# Design review: an antibody Fv against a DUF7352 domain-containing protein

Target, a DUF7352 domain-containing protein from Listeriaceae: MNWKIYKYELEIKDSQTIDVPAESVVLSIKNQHEKPVLYVLSDLDCERKGYIRIECRGTGHPCTGTEPFEIVETVLLDDGNLVFHFFTHRMPIPYRQSIS

Starting Fv, numbered sequentially along each chain: VH: QVQLQQSGAELVRPGTSVKVSCKASGYLFELFYMEWIKQRPGQGLEWIGVINPRNDNTNYNEKFRVKATLTADKSSSTAYMQLSSLTSDDSAVYFCARQPTFYWGQGTLVTVSA VL: DIVMTQAAPSVPVTPGESVSISCRSSKSLVDSFGFTLLFWFLQRPGQSPQVLIYRVSDRDSGVPDRFSGSGSGTAFTLRISRVEAEDVGVYYCMQDTFDPVTFGSGTRLEIK

The two are predicted to dock like this:
Amino acid sequence: MNWKIYKYELEIKDSQTIDVPAESVVLSIKNQHEKPVLYVLSDLDCERKGYIRIECRGTGHPCTGTEPFEIVETVLLDDGNLVFHFFTHRMPIPYRQSIS
Amino acid sequence: QVQLQQSGAELVRPGTSVKVSCKASGYLFELFYMEWIKQRPGQGLEWIGVINPRNDNTNYNEKFRVKATLTADKSSSTAYMQLSSLTSDDSAVYFCARQPTFYWGQGTLVTVSA
Amino acid sequence: DIVMTQAAPSVPVTPGESVSISCRSSKSLVDSFGFTLLFWFLQRPGQSPQVLIYRVSDRDSGVPDRFSGSGSGTAFTLRISRVEAEDVGVYYCMQDTFDPVTFGSGTRLEIK
Repeated sequence: MNWKIYKYELEIKDSQTIDVPAESVVLSIKNQHEKPVLYVLSDLDCERKGYIRIECRGTGHPCTGTEPFEIVETVLLDDGNLVFHFFTHRMPIPYRQSIS
Repeated sequence: QVQLQQSGAELVRPGTSVKVSCKASGYLFELFYMEWIKQRPGQGLEWIGVINPRNDNTNYNEKFRVKATLTADKSSSTAYMQLSSLTSDDSAVYFCARQPTFYWGQGTLVTVSA
Repeated sequence: DIVMTQAAPSVPVTPGESVSISCRSSKSLVDSFGFTLLFWFLQRPGQSPQVLIYRVSDRDSGVPDRFSGSGSGTAFTLRISRVEAEDVGVYYCMQDTFDPVTFGSGTRLEIK
């Protein structure tokens, strides 16, 4: 095992995915230099590809998607004038969709 | 090396309960989900459910929601599946498998016999 | 539940030849992000299932390149070229897009 922490700059948009090794664990989402940054612990020896789902919503906006997220992080930008709530899972593929 | 070592074969009577264990090694147990799968001849493979060992949250296949109870013990790095009110339909091999790469245990044969 | 159909319960093959195994789903397996979470497993006699292919066509670590997966939407194929005696077993497809996870009924590869 060869575990290291990497960071990924996130976009401000409702939904995105981040390509990572399948053996990856989300640590946090933080503000770094006015950008939301995802921190991920990854096993660099893992060759299998995975991805991390990220949802983002502003305060007071509709919050659709009622799936349980393991991690919710609020990021303050522009001296607190912009507030974004990021939703994700600890592991890259923990989410299964409902049939409908 | 990721390894999942399951408990040994069980021969049990109808109406009783059984608890199958799955001991994990070679990784940080609480960071990864554990799945359970049933295999019967003629019935193929059926997904029972999943547990998050960090917070004990579970999600069950509705077919097994009453039959199976999934638990985890972080201190021993062991996942458990308890089957209740056993009938002959519960006779099967049961596997644990770890997400996301689906490392499989060796399987545990449960035989329900009068 | 999503029904996974493997129409052939067994496929005979001569060693050194190629074979294809089919799997169909009752609904498109494409998730909301455009990923198709379709797996192929091999279960050799007396053993646990082993992942061969994930996300339709990506081979797992250590899986020989004579195994290949293809397909999209609702129709998927596992191709095995230059079949060897050790390839004998039951091949299952599995979908991981929708709750609950469901498996195909399996296709047994037999040496004729």

All structures and binding effects here are computed rather than measured, and may be mistaken.

## Step 1: heavy L31N + F102W, light F98Y + D99K

These edits are predicted to impair binding severely, and the starting design is kept. The variant has no reliable placement, so only the old contacts offer clues: heavy L31 rests on target V25, light F98 lies against target Q97 and I99, and light D99 makes a backbone hydrogen bond with Q97. Asparagine may suit the nonpolar V25 poorly, and lysine may be repelled by target R96.

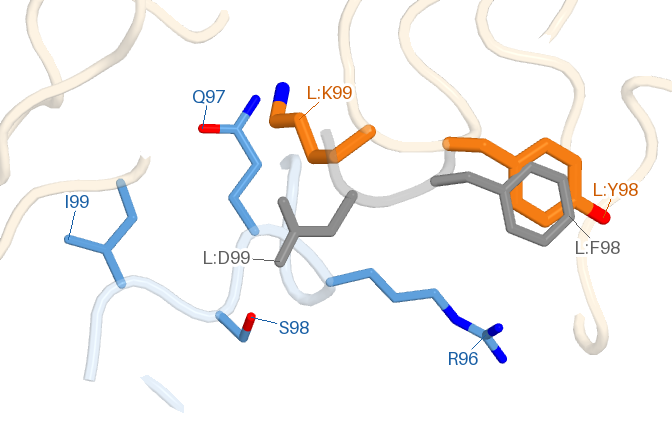
Light D99K + F98Y beside target R96 to I99, with old side chains gray, new ones orange and target residues blue. Here and below, any dashes link polar atoms that lie close in one sampled model; a bond that most other predictions lack is treated as absent in the text.

## Step 2: heavy Y103K, light F35H + F98Y + D99F

Computed binding goes up, making this the best design so far. Light F99 keeps the backbone bond to target Q97 and adds packing against R96, plausibly because a ring can lie along an arginine. Light Y98 extends its contacts to target S98, while light H35 covers target T17 and Y51 as phenylalanine does. Heavy K103 makes no lasting contact, and heavy T101 loses its hydrogen bond to target E23. All four edits carry forward, sharing the credit.

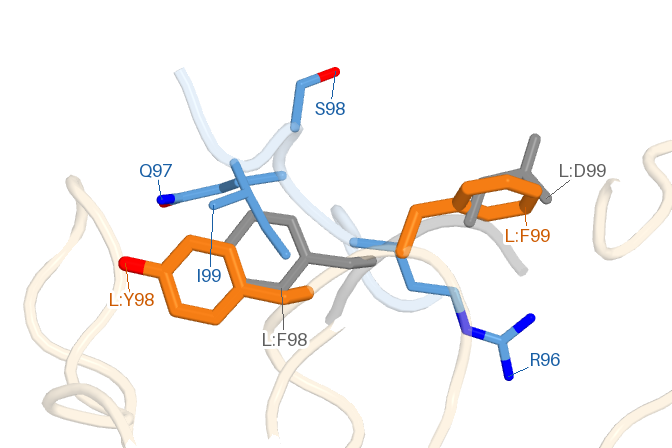
Light F98Y + D99F with target R96, Q97, S98 and I99.

## Step 3: heavy F32H + V50L + R54G, light Y98F

This set is predicted to be roughly neutral and is not kept. Heavy G54 gives up the arginine's salt bridge to target E70 and its packing on R90. Heavy H32 retains target M91 but loses E23, light F98 loses target S98, and heavy position 50 stays marginal. The contacts do not explain why these losses cost so little.

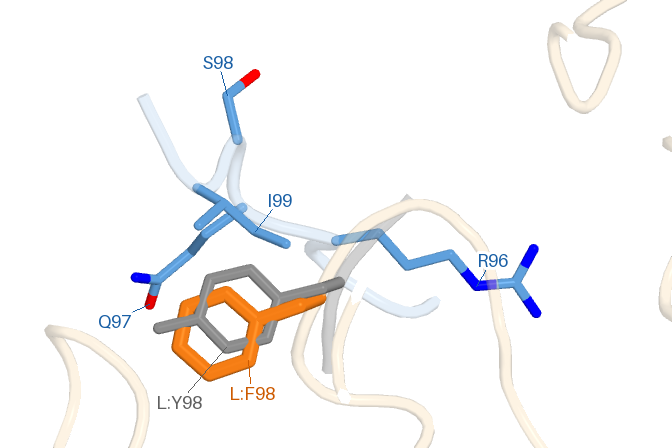
Light Y98F beside the target stretch from R96 to I99.

## Step 4: heavy N55K, light D58E + Y98K

The variant is predicted to bind far worse and is dropped. Its position on the target is uncertain. Before the edits, light Y98 lies along target Q97, S98 and I99, light D58 pairs with target K49, and heavy N55 only grazes target E70. Trading the broad ring for a flexible positive side chain near target R96 is one possible cause.

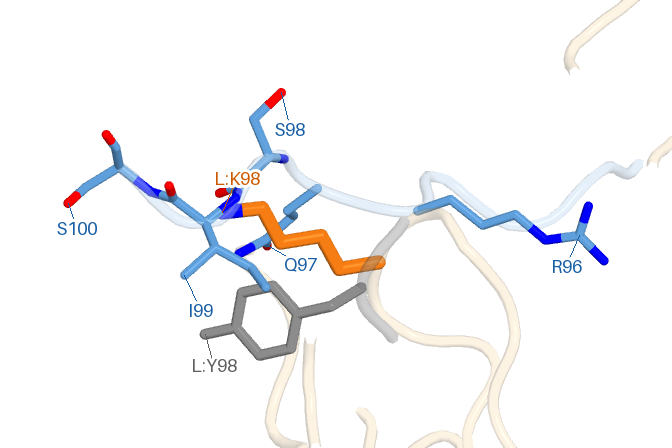
Light Y98K, overlaid on the earlier design's pose, with target R96 to S100.

## Step 5: heavy Q99G, light H35V + D96A

Together these are computed to be strongly unfavorable, so the step 2 design stands. No dependable complex emerges, but each edit shrinks a contacting side chain. Heavy Q99 and light D96 both meet target P94, the aspartate also forms a salt bridge with target R96, and light H35 covers target T17 and Y51. Alanine cannot keep the charge pair, and valine probably covers less surface than a ring.

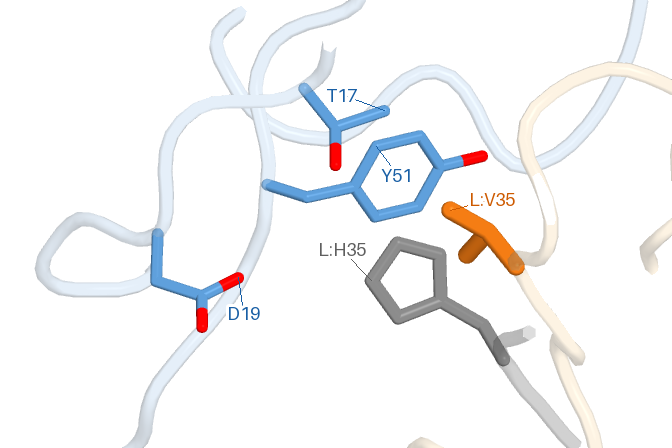
Light H35V with target T17, D19 and Y51.

## Step 6: heavy G26S, light F33S + Y98T

Computed binding goes down sharply, and the edits are discarded. Light F33, in CDR-L1, spans target S15, Q16, T17, R53 and Y95, whereas serine only skims that surface. Light T98 loses the tyrosine's contacts, and heavy S26 hardly reaches target M1. The Fv shifts, gaining some packing but breaking the salt bridges from heavy E35 and R54 to target R96 and E70. Removing two aromatic rings likely drives the decline.

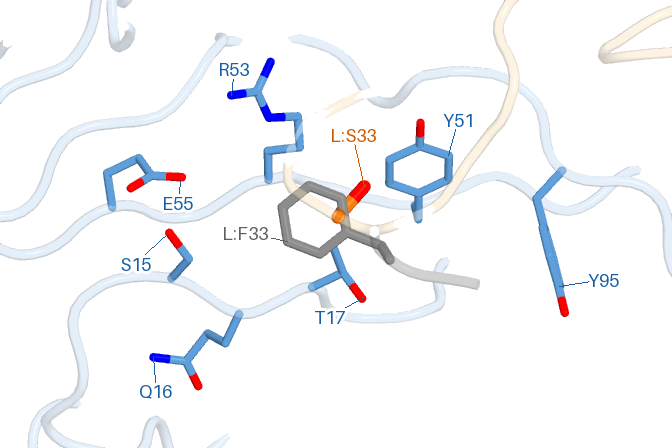
Light F33S with target residues including S15, T17, Y51, R53 and Y95.

## Step 7: heavy R98H, light Y54F + S61W + F99L

This combination is predicted to be highly deleterious and is left behind. It yields no trustworthy pose. In the best design so far, heavy R98 forms a salt bridge with target E23, which a shorter, mostly neutral histidine is unlikely to preserve. Light Y54, a framework residue, lies against target R48 and K49 and hydrogen-bonds to the K49 backbone, presumably through the hydroxyl that phenylalanine lacks. The other edits add bulk near target E47 and remove the ring on target R96.

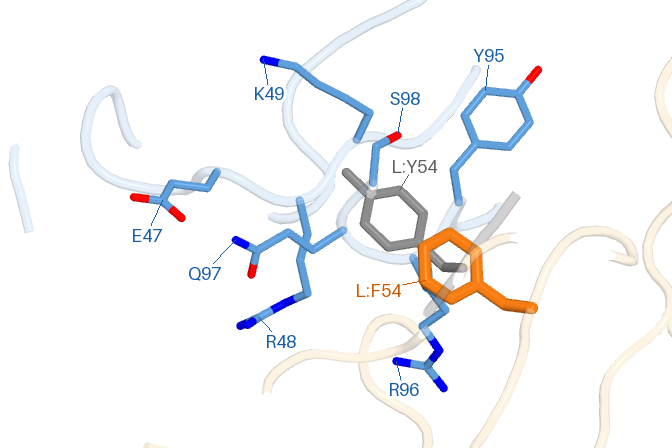
Light Y54F with target E47 to K49 and Y95 to S98.

## Step 8: heavy R54K, light F39G + Y54L + D96G

The result is predicted to bind much worse, and the step 2 design remains. The new contacts cannot be assigned with confidence. Light L54 lacks the ring and hydroxyl that meet target R48 and K49, and light G96 has no charge to offer target R96. Heavy K54 could still pair with target E70. Light F39 scarcely meets the target, but glycine there might loosen the Fv's own packing.

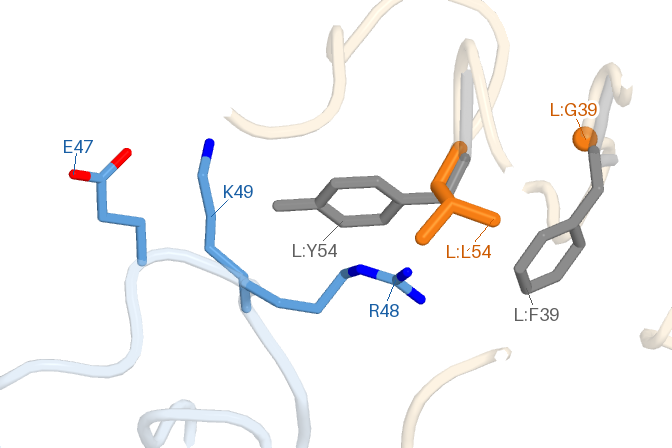
Light Y54L + F39G, superimposed on the earlier design's pose, with target E47, R48 and K49.

## Step 9: heavy L31F + N57L, light S32E + L37D

These edits are predicted to improve binding, and all four enter the best design so far. Heavy F31 settles against target V25, which leucine by now only brushes, and heavy L57 finds a new contact with target F69; both match nonpolar surfaces. Light E32 trades hydrogen bonds to target Q97 for a salt bridge with R96. Light D37 turns a glancing contact with target Y51 into packing and a hydrogen bond.

The pose also moves: heavy Y33 and N52 gain bonds to the target backbone at E70 and F69, while heavy E35 loses target R96. The benefit may belong to the whole rearrangement.

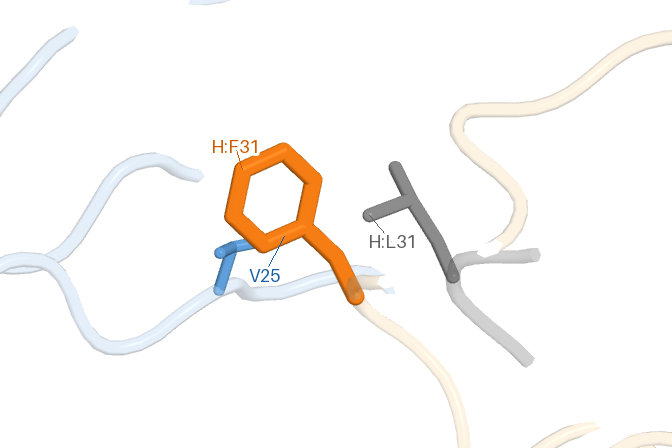
Heavy L31F next to target V25.

## Step 10: heavy Y33F + T101S, light H35F + F99L

The set is computed to be unfavorable and is not adopted. Heavy F33 still packs around target E70 but lacks the hydroxyl to bond with its backbone. Heavy S101 keeps a backbone bond to target R48 while losing threonine's packing and its hydrogen bond to E23. Light L99 touches target P92 instead of P94 and loses the backbone pairing with R96 and S98. Light F35 retains histidine's partners, making it the least likely cause.

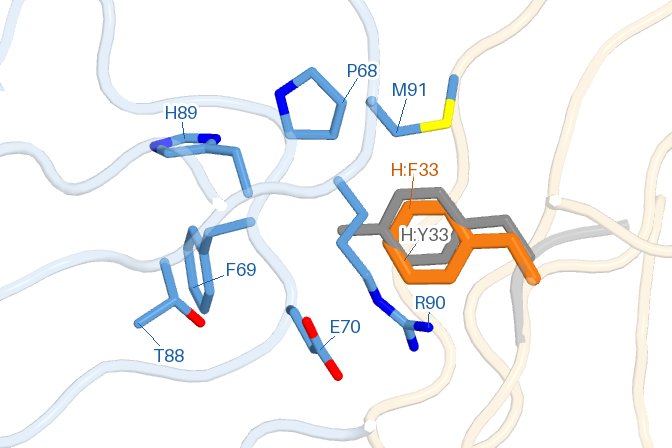
Heavy Y33F with target P68 to E70 and T88 to M91.

## Step 11: heavy G26L + Y33N, light D60F + Y98F

Computed binding falls steeply, leaving the step 9 design in place. Without a credible pose, the explanation rests on the old contacts. Heavy N33 is probably too short to replace tyrosine against target E70 and I93, and light F60 cannot keep aspartate's salt bridge with target R48. Heavy G26 is peripheral, near target M1, and light Y98F also appears in the neutral step 3, so these two seem weaker suspects.

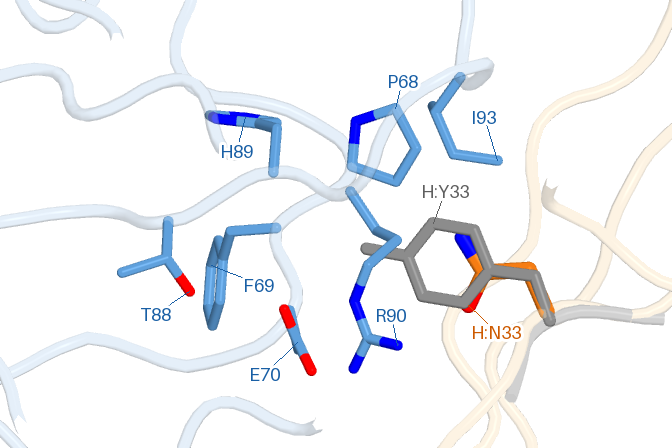
Heavy Y33N, placed on the earlier design's pose, with target residues including F69, E70, R90 and I93.

## Step 12: light Y54E + D58T + D60I

These edits are predicted to impair binding greatly, and none is retained. The complex cannot be modelled reliably. All three positions face target R48 or K49: light Y54 supplies packing and a hydrogen bond, light D60 a salt bridge, and light D58 now only a faint contact. Glutamate might seem suited to this basic patch, but it apparently cannot compensate for losing the ring and both aspartates.

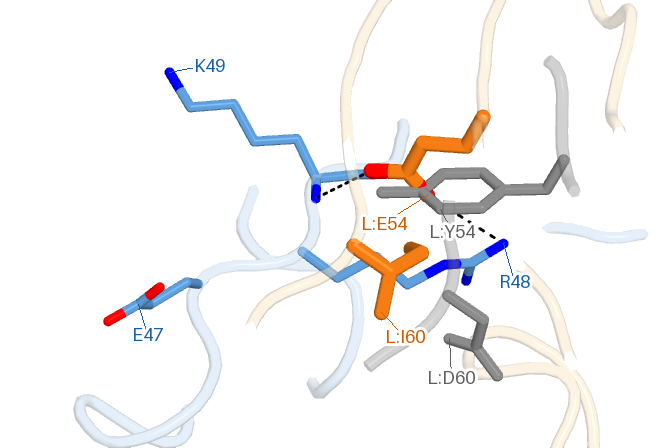
Light Y54E + D60I with target E47, R48 and K49.

## Step 13: heavy F32L + Y33F, light D58Q + F99V

The variant is predicted to bind far worse and is set aside. Heavy F32 sits against target E23 and V25, whereas leucine only grazes S24 and R90. Heavy F33 again forfeits the bond to the target E70 backbone. Light V99 keeps target P94 but loses the backbone pairing with R96 and S98, and light Q58 has no stable partner. Thinner packing and missing hydrogen bonds probably add up.

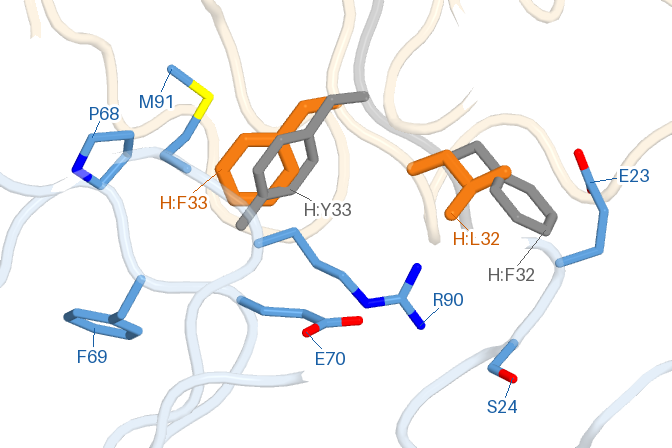
Heavy Y33F + F32L with target residues including E23, S24, F69, E70 and R90.

## Step 14: heavy N52H, light D37W + S61N + F99M

This group is computed to be very unfavorable, so the step 9 design holds. Heavy H52 bonds to target E70 but gives up asparagine's bonds to the F69 and E70 backbone; heavy Y33, N55 and L57 also lose contacts with that loop. Light W37 packs against target Y51 and P92 without aspartate's hydrogen bond. Light N61 loses serine's bond to target E47, and light M99 keeps only target P94. The added bulk seems a poor exchange for these polar contacts.

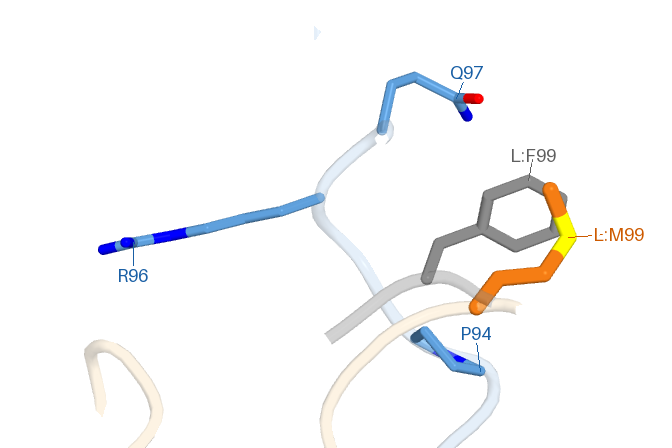
Light F99M with target P94, R96 and Q97.

## Step 15: heavy Q99H + K103Y, light D96N

These edits are predicted to be strongly beneficial, and all are kept. Heavy H99, in CDR-H3, exchanges glutamine's contact with target I93 for packing on M91 and a hydrogen bond to the R90 backbone. Heavy Y103 restores the starting residue and bonds to target R48, where lysine has no steady partner. Light N96 touches target P92 just as aspartate does; with the earlier salt bridge to target R96 already gone, the charge may be dispensable.

The Fv shifts again, bringing heavy E35 onto target M91 and heavy N59 onto target P94, while heavy P100 and T101 release target A22 and R48. No edit's share of the gain is isolated.

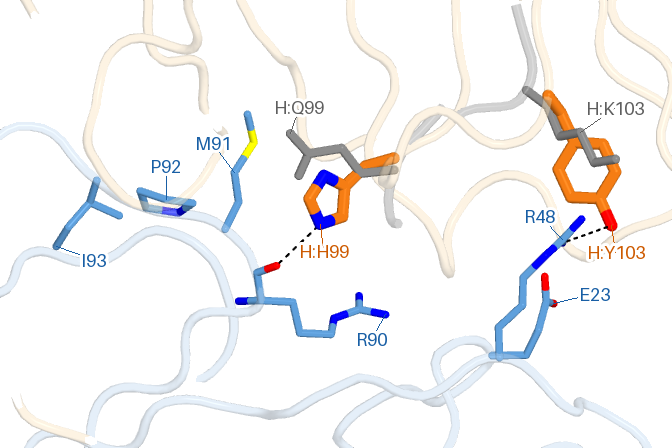
Heavy Q99H + K103Y with target E23, R48 and R90 to I93.

## Heavy L31F + N57L + Q99H, light S32E + F35H + L37D + D96N + F98Y + D99F

The step 15 design is the best overall. It has a confidently modelled interface and is predicted to bind far better than the start.

Its sequence: VH: QVQLQQSGAELVRPGTSVKVSCKASGYLFEFFYMEWIKQRPGQGLEWIGVINPRNDLTNYNEKFRVKATLTADKSSSTAYMQLSSLTSDDSAVYFCARHPTFYWGQGTLVTVSA VL: DIVMTQAAPSVPVTPGESVSISCRSSKSLVDEFGHTDLFWFLQRPGQSPQVLIYRVSDRDSGVPDRFSGSGSGTAFTLRISRVEAEDVGVYYCMQNTYFPVTFGSGTRLEIK

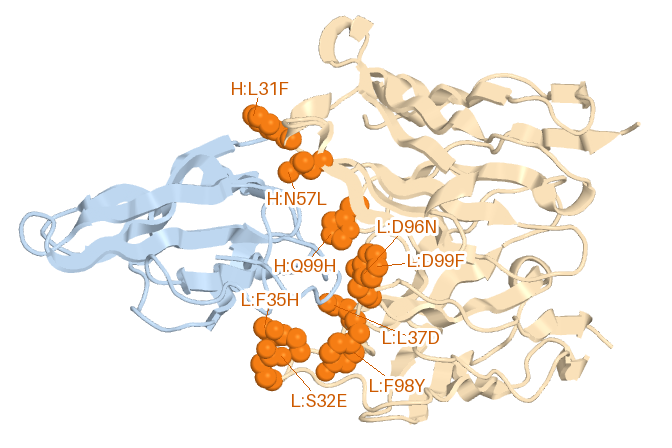
The whole final complex, with the target pale blue, the binder pale orange and side chains that differ from the start as orange spheres.

## What the predictions favor

Because every step combines edits, preferences at single positions are inferred. On the heavy chain, the predictions favor packing combined with hydrogen bonds to the target backbone around F69, E70, R90 and M91. Heavy Y33, N52 and H99 supply both, and heavy L57 adds nonpolar contact. Heavy F31 and F32 place rings on target V25 and E23, with heavy R98 countering the charge of E23.

On the light chain, they favor Y54 and an acidic D60 at the target's basic R48 and K49. The target strands bearing T17, Y51 and R53 suit rings at light 33 and 35, a small hydrogen-bond acceptor at light 37 and an acid at light 32, which finally pairs with target R53. Light F99 covers target P92 to P94. This end of the target changes partners as the pose moves, so its exact contacts deserve less trust.

The predictions argue against removing the hydroxyl from heavy Y33 or light Y54, removing the charge from light D60, shrinking light F33, or cutting light 96 down to alanine or glycine. Every edit to a non-aromatic residue at light 98 or 99 also belongs to a variant predicted to bind worse, although light 98 makes no clear contact in the final model.